# Editing a minibinder against an MPN domain

A loop phenylalanine offered its aromatic ring at this site on an MPN domain-containing protein from Agaricomycetes. Most of the surrounding site was also loop, and a helical minibinder of 93 residues was modelled against it. All structures and binding outcomes here were computed, not measured.

Target: MQNGISRPPRPPSPGSRILSADQIKSDDADTVFKKTELKVTHVPDDLTTRFLSIASLNTDKHKETCGLLLGKKGRLQDVDIYKVTDLVIPKQRSASDSCLMVEDEVTVYGEERNLITLGWIHTHPHSSCFMTSSDMHILANFQRHLPEFFAIICSPNHYPETGVFRLTDPPGLKRVMTCKDTDPLHSHKHQLPLYTDADKGHIVFVSETLPTIADLR

Starting binder: PKVEDYGIENENQKLFLEFVEDNEDDIMDYLEDNKKDIKKALKKAKTLKAKVKVPLDMVIYRYGEVGELMGDEPDEAAEKFLADFFKDFLDSV

Computed backbone of the complex, before any changes:
Amino acid sequence: MQNGISRPPRPPSPGSRILSADQIKSDDADTVFKKTELKVTHVPDDLTTRFLSIASLNTDKHKETCGLLLGKKGRLQDVDIYKVTDLVIPKQRSASDSCLMVEDEVTVYGEERNLITLGWIHTHPHSSCFMTSSDMHILANFQRHLPEFFAIICSPNHYPETGVFRLTDPPGLKRVMTCKDTDPLHSHKHQLPLYTDADKGHIVFVSETLPTIADLR
Amino acid sequence: PKVEDYGIENENQKLFLEFVEDNEDDIMDYLEDNKKDIKKALKKAKTLKAKVKVPLDMVIYRYGEVGELMGDEPDEAAEKFLADFFKDFLDSV
């Protein structure tokens, strides 16, 4: 048992961070250098509590509720950031395992206010906090246009109650965009994760701001 | 515990439980890293089924790529496997 340390340290949980240019090049050296870091994105820390309150009638009926998180660029000590400022609940068709939004209303809302669509939020009224295959495809369609885009999943009857996610890039974003299936069960120990915790990376919950709520239902 | 000993008929749940069995060390490290928060969640859990649900939900949260295979809740045989799998962790909390 001298040098008898026989097992390597366990790798840390996969996570999203503000990355340097060198880390972006780790697996595929052809990655474009100017996407070296994700902008820090501030989210009001009471956002999920307020969303769950707005969603409560649907949740009680075992129906999903969804919304979009809008905001704007800001600056913090000469560094560009994003700030989520608005939670928009568009007209939607909700079921137990799906939620279809009328996105045109959100586009108009954002254009009138010069806001960027920064995130997506929805409930899982009866399932735990994870991204389904459908959720990953929806997230991919947003994240391909904005690398900082993120999703919040709220599962009020489960632990943890909330999760804050983005697709890994690489490999999750590319894999989801190019395949109708997630790559589900070939080898568990050799498979890189398709999504990761965004709040261990560029998403920071802050107490200094209150969200504007636009319930358009 | 070994998945083969529990008579799991749901093929997707069997695949999920085989993943759990194969990754026991990673799973237990993750649960230990979050033990403080798990203790809080367990105070609300009054039955064995509810207590087992807490670490199961955390595994599904952590490993969502395969967690979808479990579905909304485990069948009876899968539940028994999970209770045995998490027993030592739950006793340590």

That phenylalanine, target Phe130, initially lay against binder Ile60 and Glu68. Each mutant was made from and compared with the incumbent, the best design so far.

## Helix 2 and target Phe165

The first mutant had serine in place of Asp29 and isoleucine in place of Tyr61. Asp29, on helix 1, had no lasting target contact, while Tyr61, on helix 2, rested against target Cys129, Pro160 and Phe165 and hydrogen-bonded to Asp197. The pair greatly weakened predicted binding. No reliable pose emerged, and this mutant alone could not separate the edits.

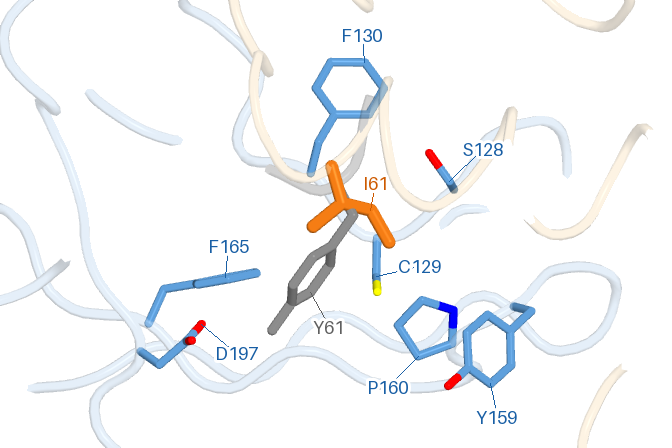
Isoleucine (orange) in place of Tyr61 (gray), with target residues in blue, including Cys129, Pro160, Phe165 and Asp197. The close-ups each come from a single predicted structure, whose polar contacts are dashed; some don't hold up in repeat predictions, and the text doesn't count them.

Isoleucine in place of Tyr61 was then tried alone, removing the same ring. Scoring suggested far poorer binding, again without a dependable pose. This edit thus sufficed for the loss, probably because isoleucine lacked tyrosine's reach, flat face and hydroxyl.

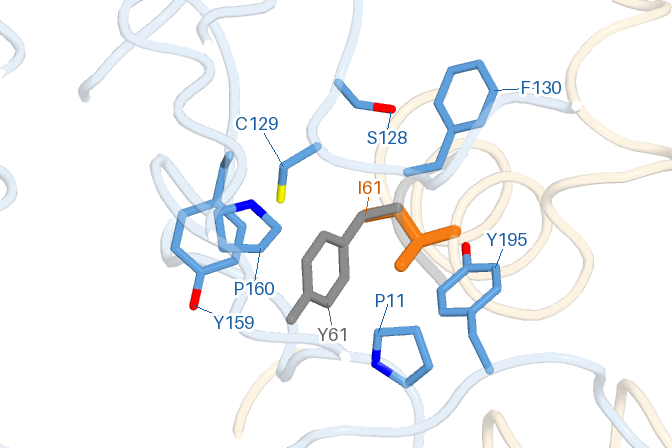
Isoleucine in place of Tyr61, with target Cys129, Phe130 and Pro160.

## Target Tyr159 and the N-terminal stretch

Next came arginine in place of Asp37 on helix 1 and tryptophan in place of Val66 on helix 3. The old residues only grazed target Tyr159 and His188, respectively. With these edits, the binder likely ranked above the incumbent, and both were carried forward. In a shifted pose, Arg37 hydrogen-bonded to target Tyr159 and Trp66 lay against target Arg10 and Pro11. Binder Tyr61 lost its bond to target Asp197, while its backbone gained one to Arg17. Longer side chains plausibly reached more surface, though neither edit could be credited alone.

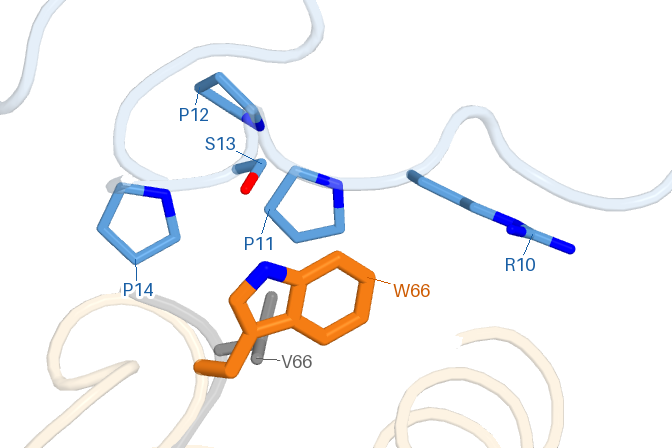
Tryptophan in place of Val66 near target Arg10 and Pro11, with the old binder laid onto the new pose.

Lysine in place of Arg62 changed a helix 2 residue that hydrogen-bonded to the backbone of target Gly15. For this mutant, predicted affinity held about steady, and arginine stayed. Lysine found no regular partner, but binder Tyr61 regained its bond to target Asp197, perhaps in compensation.

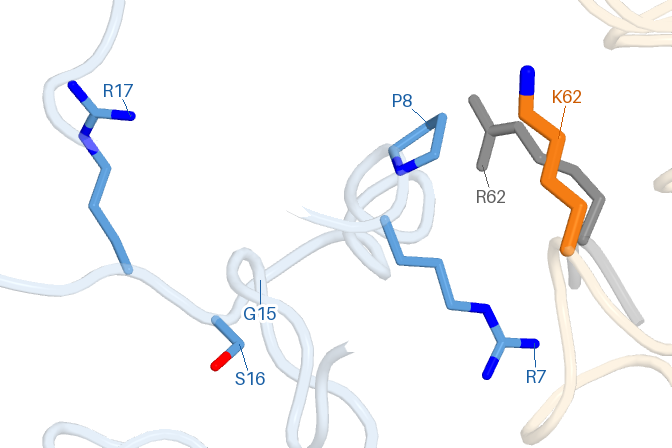
Lysine in place of Arg62, with target Gly15, Ser16 and Arg17.

## Helix 3 between target Leu194 and Pro11

Alanine in place of Gly64 came with glutamine in place of Glu65. Gly64 had brushed target Phe130 and Tyr195, while Glu65 leaned on target Leu194 and hydrogen-bonded to its backbone. The mutant's computed affinity decreased sharply. Ala64 now pressed against target Tyr195, and Gln65 kept the Leu194 contacts while adding a bond to the backbone of target Leu192. These added contacts did not explain the loss.

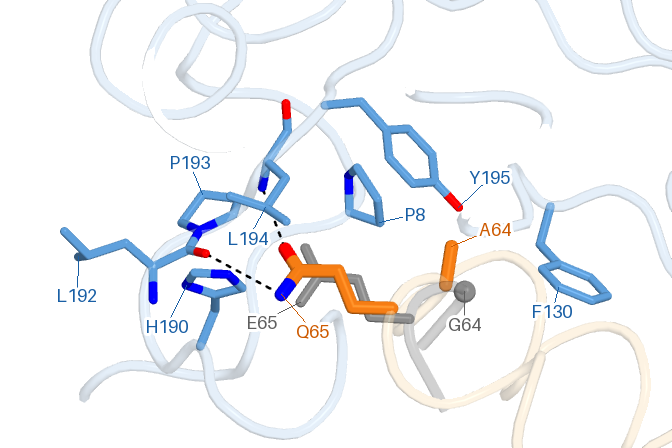
Alanine in place of Gly64 and glutamine in place of Glu65, with target Phe130, Leu194 and Tyr195.

Tryptophan in place of Glu65, the partner of target Leu194, weakened predicted binding. The pose moved, and the ring settled against target Pro11, Pro12 and Leu185. This nonpolar packing apparently did not repay the lost hydrogen bond to Leu194.

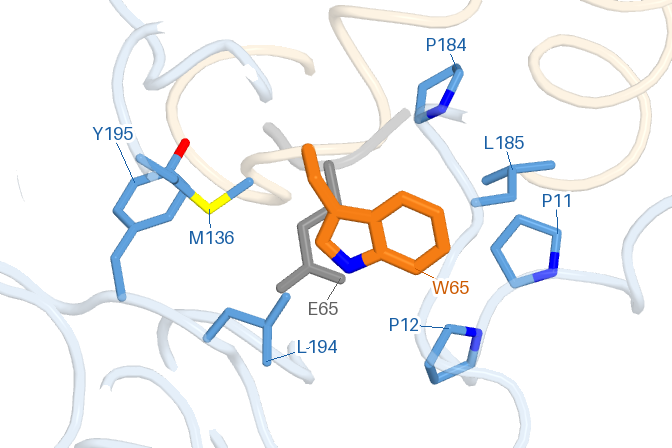
Tryptophan in place of Glu65, with target Pro11, Pro12, Leu185 and Leu194.

Glutamate in place of Trp66 removed the ring beside target Arg10 and Pro11. Scoring suggested much poorer binding. Glu66 merely skimmed target Ser13, and the shifted binder lost both the Tyr61 backbone bond to target Arg17 and the packing of Glu65 against target Leu194. A carboxylate probably suited this proline-rich neighbourhood less well than an uncharged side chain.

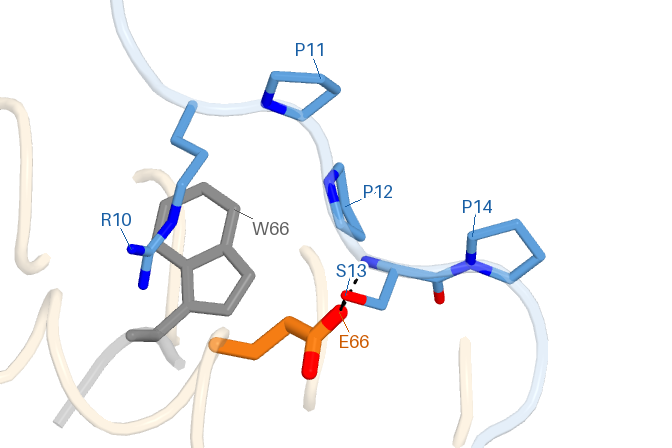
Glutamate in place of Trp66, with target Arg10, Pro11 and Ser13.

Glutamine in place of Glu65 was then tested alone at the contact with target Leu194. With it, the binder likely ranked alongside the incumbent, which was retained. Despite a pose shift, Gln65 kept the backbone bond and nestled against target Pro193, Leu194 and Tyr195, so hydrogen bonding seemed to matter more than charge. This also implicated Ala64 in the earlier double mutant's loss, perhaps because even a methyl group crowded target Tyr195.

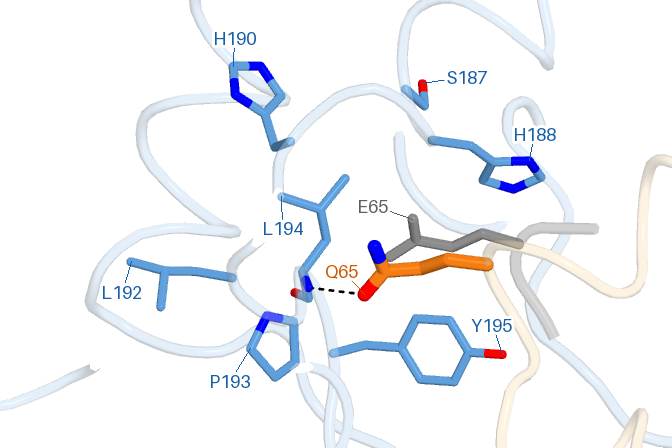
Glutamine in place of Glu65, with target Pro193, Leu194 and Tyr195.

## The binder's aromatic contacts

Glutamate in place of Tyr61 replaced a residue then lying against target Arg17, Cys129, Pro160 and Phe165. For this mutant, modelled affinity declined steeply, and the binder could not be placed with confidence. Since neither an acid nor a branched hydrocarbon had substituted, the patch appeared to favor the aromatic ring.

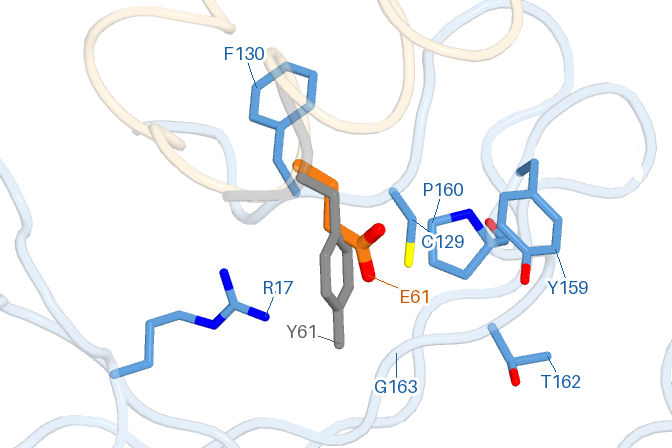
Glutamate in place of Tyr61, laid onto the earlier design's pose beside target Arg17, Cys129 and Pro160.

Aspartate in place of Arg37 accompanied glutamate in place of Trp66, changing the partners of target Tyr159 and of Arg10 and Pro11. The mutant's predicted affinity decreased. In an altered pose, Asp37 only brushed target Pro8 and Tyr159, and Glu66 held no contact. The loss was smaller than with Glu66 alone, possibly because binder Tyr30 now reached target Pro11 and binder Tyr61 bonded again to target Asp197. Any separate benefit of Arg37 remained unproven.

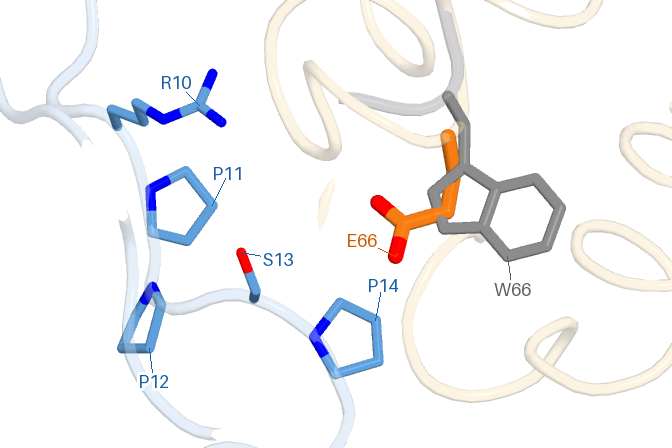
Glutamate in place of Trp66 in the double mutant, with target Arg10 and Pro11.

## Helix 1 and the target's His158 loop

Serine in place of Asp22, a helix 1 residue in glancing contact with target Arg10, had essentially no effect on predicted binding and was not kept. Ser22 made no lasting contact, and a pose shift ended the packing of binder Asp57 against target Tyr159. Position 22 appeared peripheral.

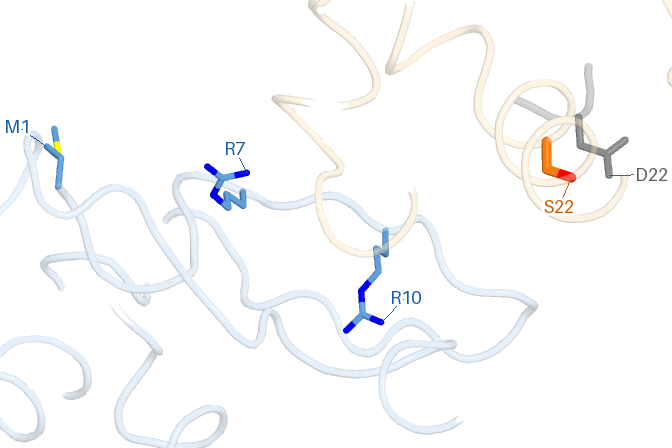
Serine in place of Asp22, with target Arg7 and Arg10.

Arginine in place of Lys53 was paired with valine in place of Gly64. Lys53, on helix 2, had hydrogen-bonded to target His158 and the Asn157 backbone, while Gly64 lightly touched target Phe130 and Tyr195. Scoring suggested far poorer binding, and no trustworthy pose remained. Crowding at position 64 would fit the alanine result, although Arg53 might have contributed.

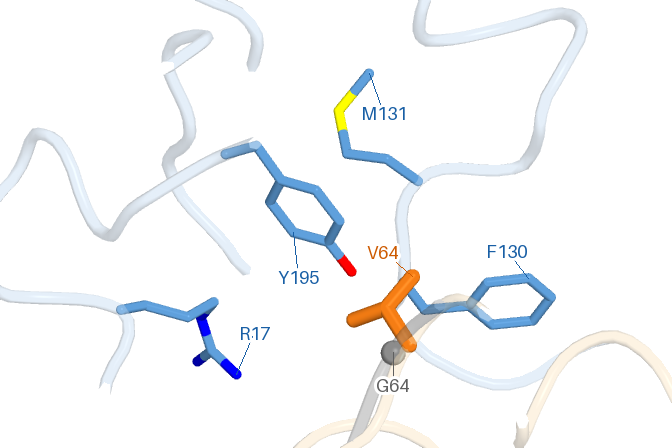
Valine in place of Gly64, laid onto the earlier design's pose beside target Phe130 and Tyr195.

Asparagine in place of Glu21 altered a helix 1 position with no consistent target partner. The mutant likely ranked level with the incumbent and was set aside. Asn21 was equally unengaged, presumably leaving the interface little reason to respond.

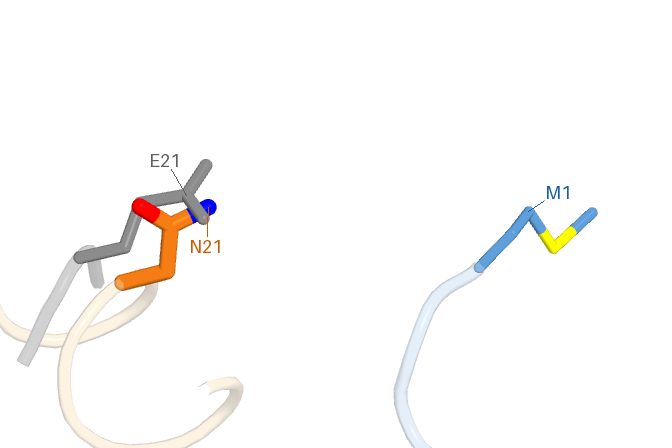
Asparagine in place of Glu21, with target Met1.

Glycine in place of Asp57 removed a helix 2 side chain that lay against target His158 and Tyr159, hydrogen-bonding to the former and to the latter's backbone. Predicted affinity improved, and this mutant became the incumbent. Gly57 scarcely met the target, but binder Val54, Met58 and Ile60 gained packing against target Tyr159, Pro160 and Ser128, respectively. Removing the side chain may have let the helix seat more snugly, outweighing lost hydrogen bonds, including that from binder Lys53 to target Asn157.

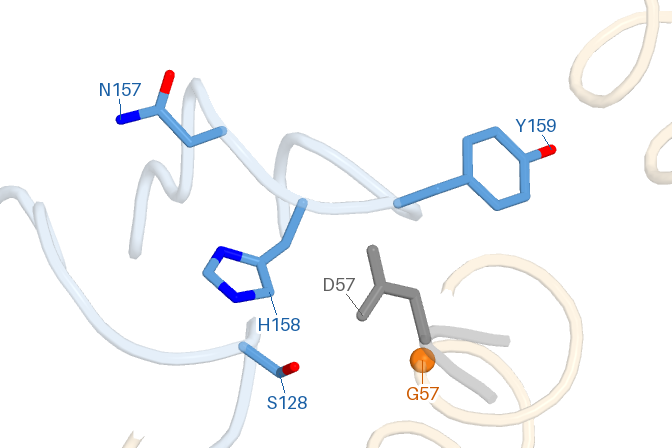
Glycine in place of Asp57, with target Ser128, His158 and Tyr159.

## Helix 3 and the following loop

Isoleucine in place of Gly71 added a side chain at a loop position that had no stable target contact. The mutant's computed affinity increased, and the edit was carried forward. Ile71 rested against target Ser127 and Phe130, probably burying more of the nonpolar ring. The gain came despite a lost salt bridge between binder Glu18 and target Arg7.

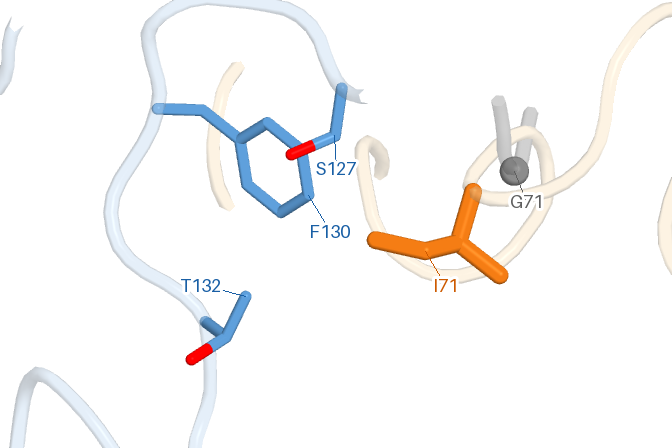
Isoleucine in place of Gly71, with target Ser127, Phe130 and Thr132.

Tyrosine in place of Trp66, which by then had no persistent target contact, left predicted binding about unchanged, so tryptophan stayed. The pose shifted, and Tyr66 just grazed target Pro8 and Pro9. Either uncharged ring seemed acceptable at this loose edge.

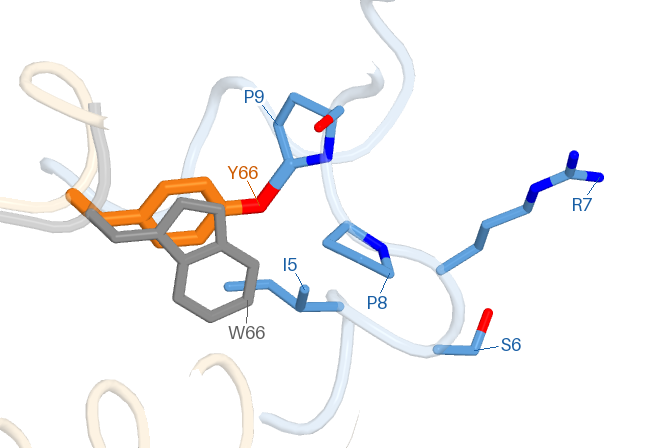
Tyrosine in place of Trp66, with target Pro8 and Pro9.

## The whole interface

The best design carried Arg37, Gly57, Trp66 and Ile71. It was predicted to bind far better than the starting binder, with a confidently modelled interface.

Final binder: PKVEDYGIENENQKLFLEFVEDNEDDIMDYLEDNKKRIKKALKKAKTLKAKVKVPLGMVIYRYGEWGELMIDEPDEAAEKFLADFFKDFLDSV

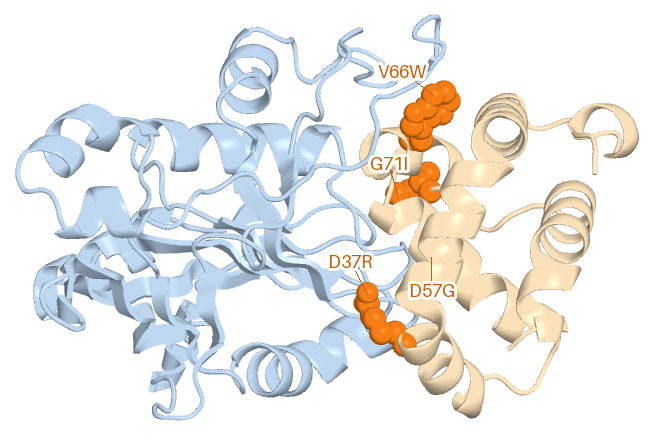
The final complex, with the target pale blue, the binder pale orange and side chains that differ from the start as orange spheres.

The predictions favored tyrosine at binder position 61, set against target Cys129, Pro160 and Phe165 and able to hydrogen-bond to Asp197. Around it they favored nonpolar packing, with binder Ile60 and Ile71 on target Phe130, and binder Ala41, Val54 and Met58 on target Tyr159. Glutamate or glutamine served at position 65 to bond to the backbone of target Leu194. Binder Arg37 and Glu68 added hydrogen bonds to target Tyr159 and Ser133, respectively, though neither was edited alone.

Glycine was preferred at binder position 57 and apparently at 64, where the helices seemed to need a close approach, and either tryptophan or tyrosine suited position 66. The predictions argued against isoleucine or glutamate at 61, added bulk at 64, tryptophan at 65 and glutamate at 66.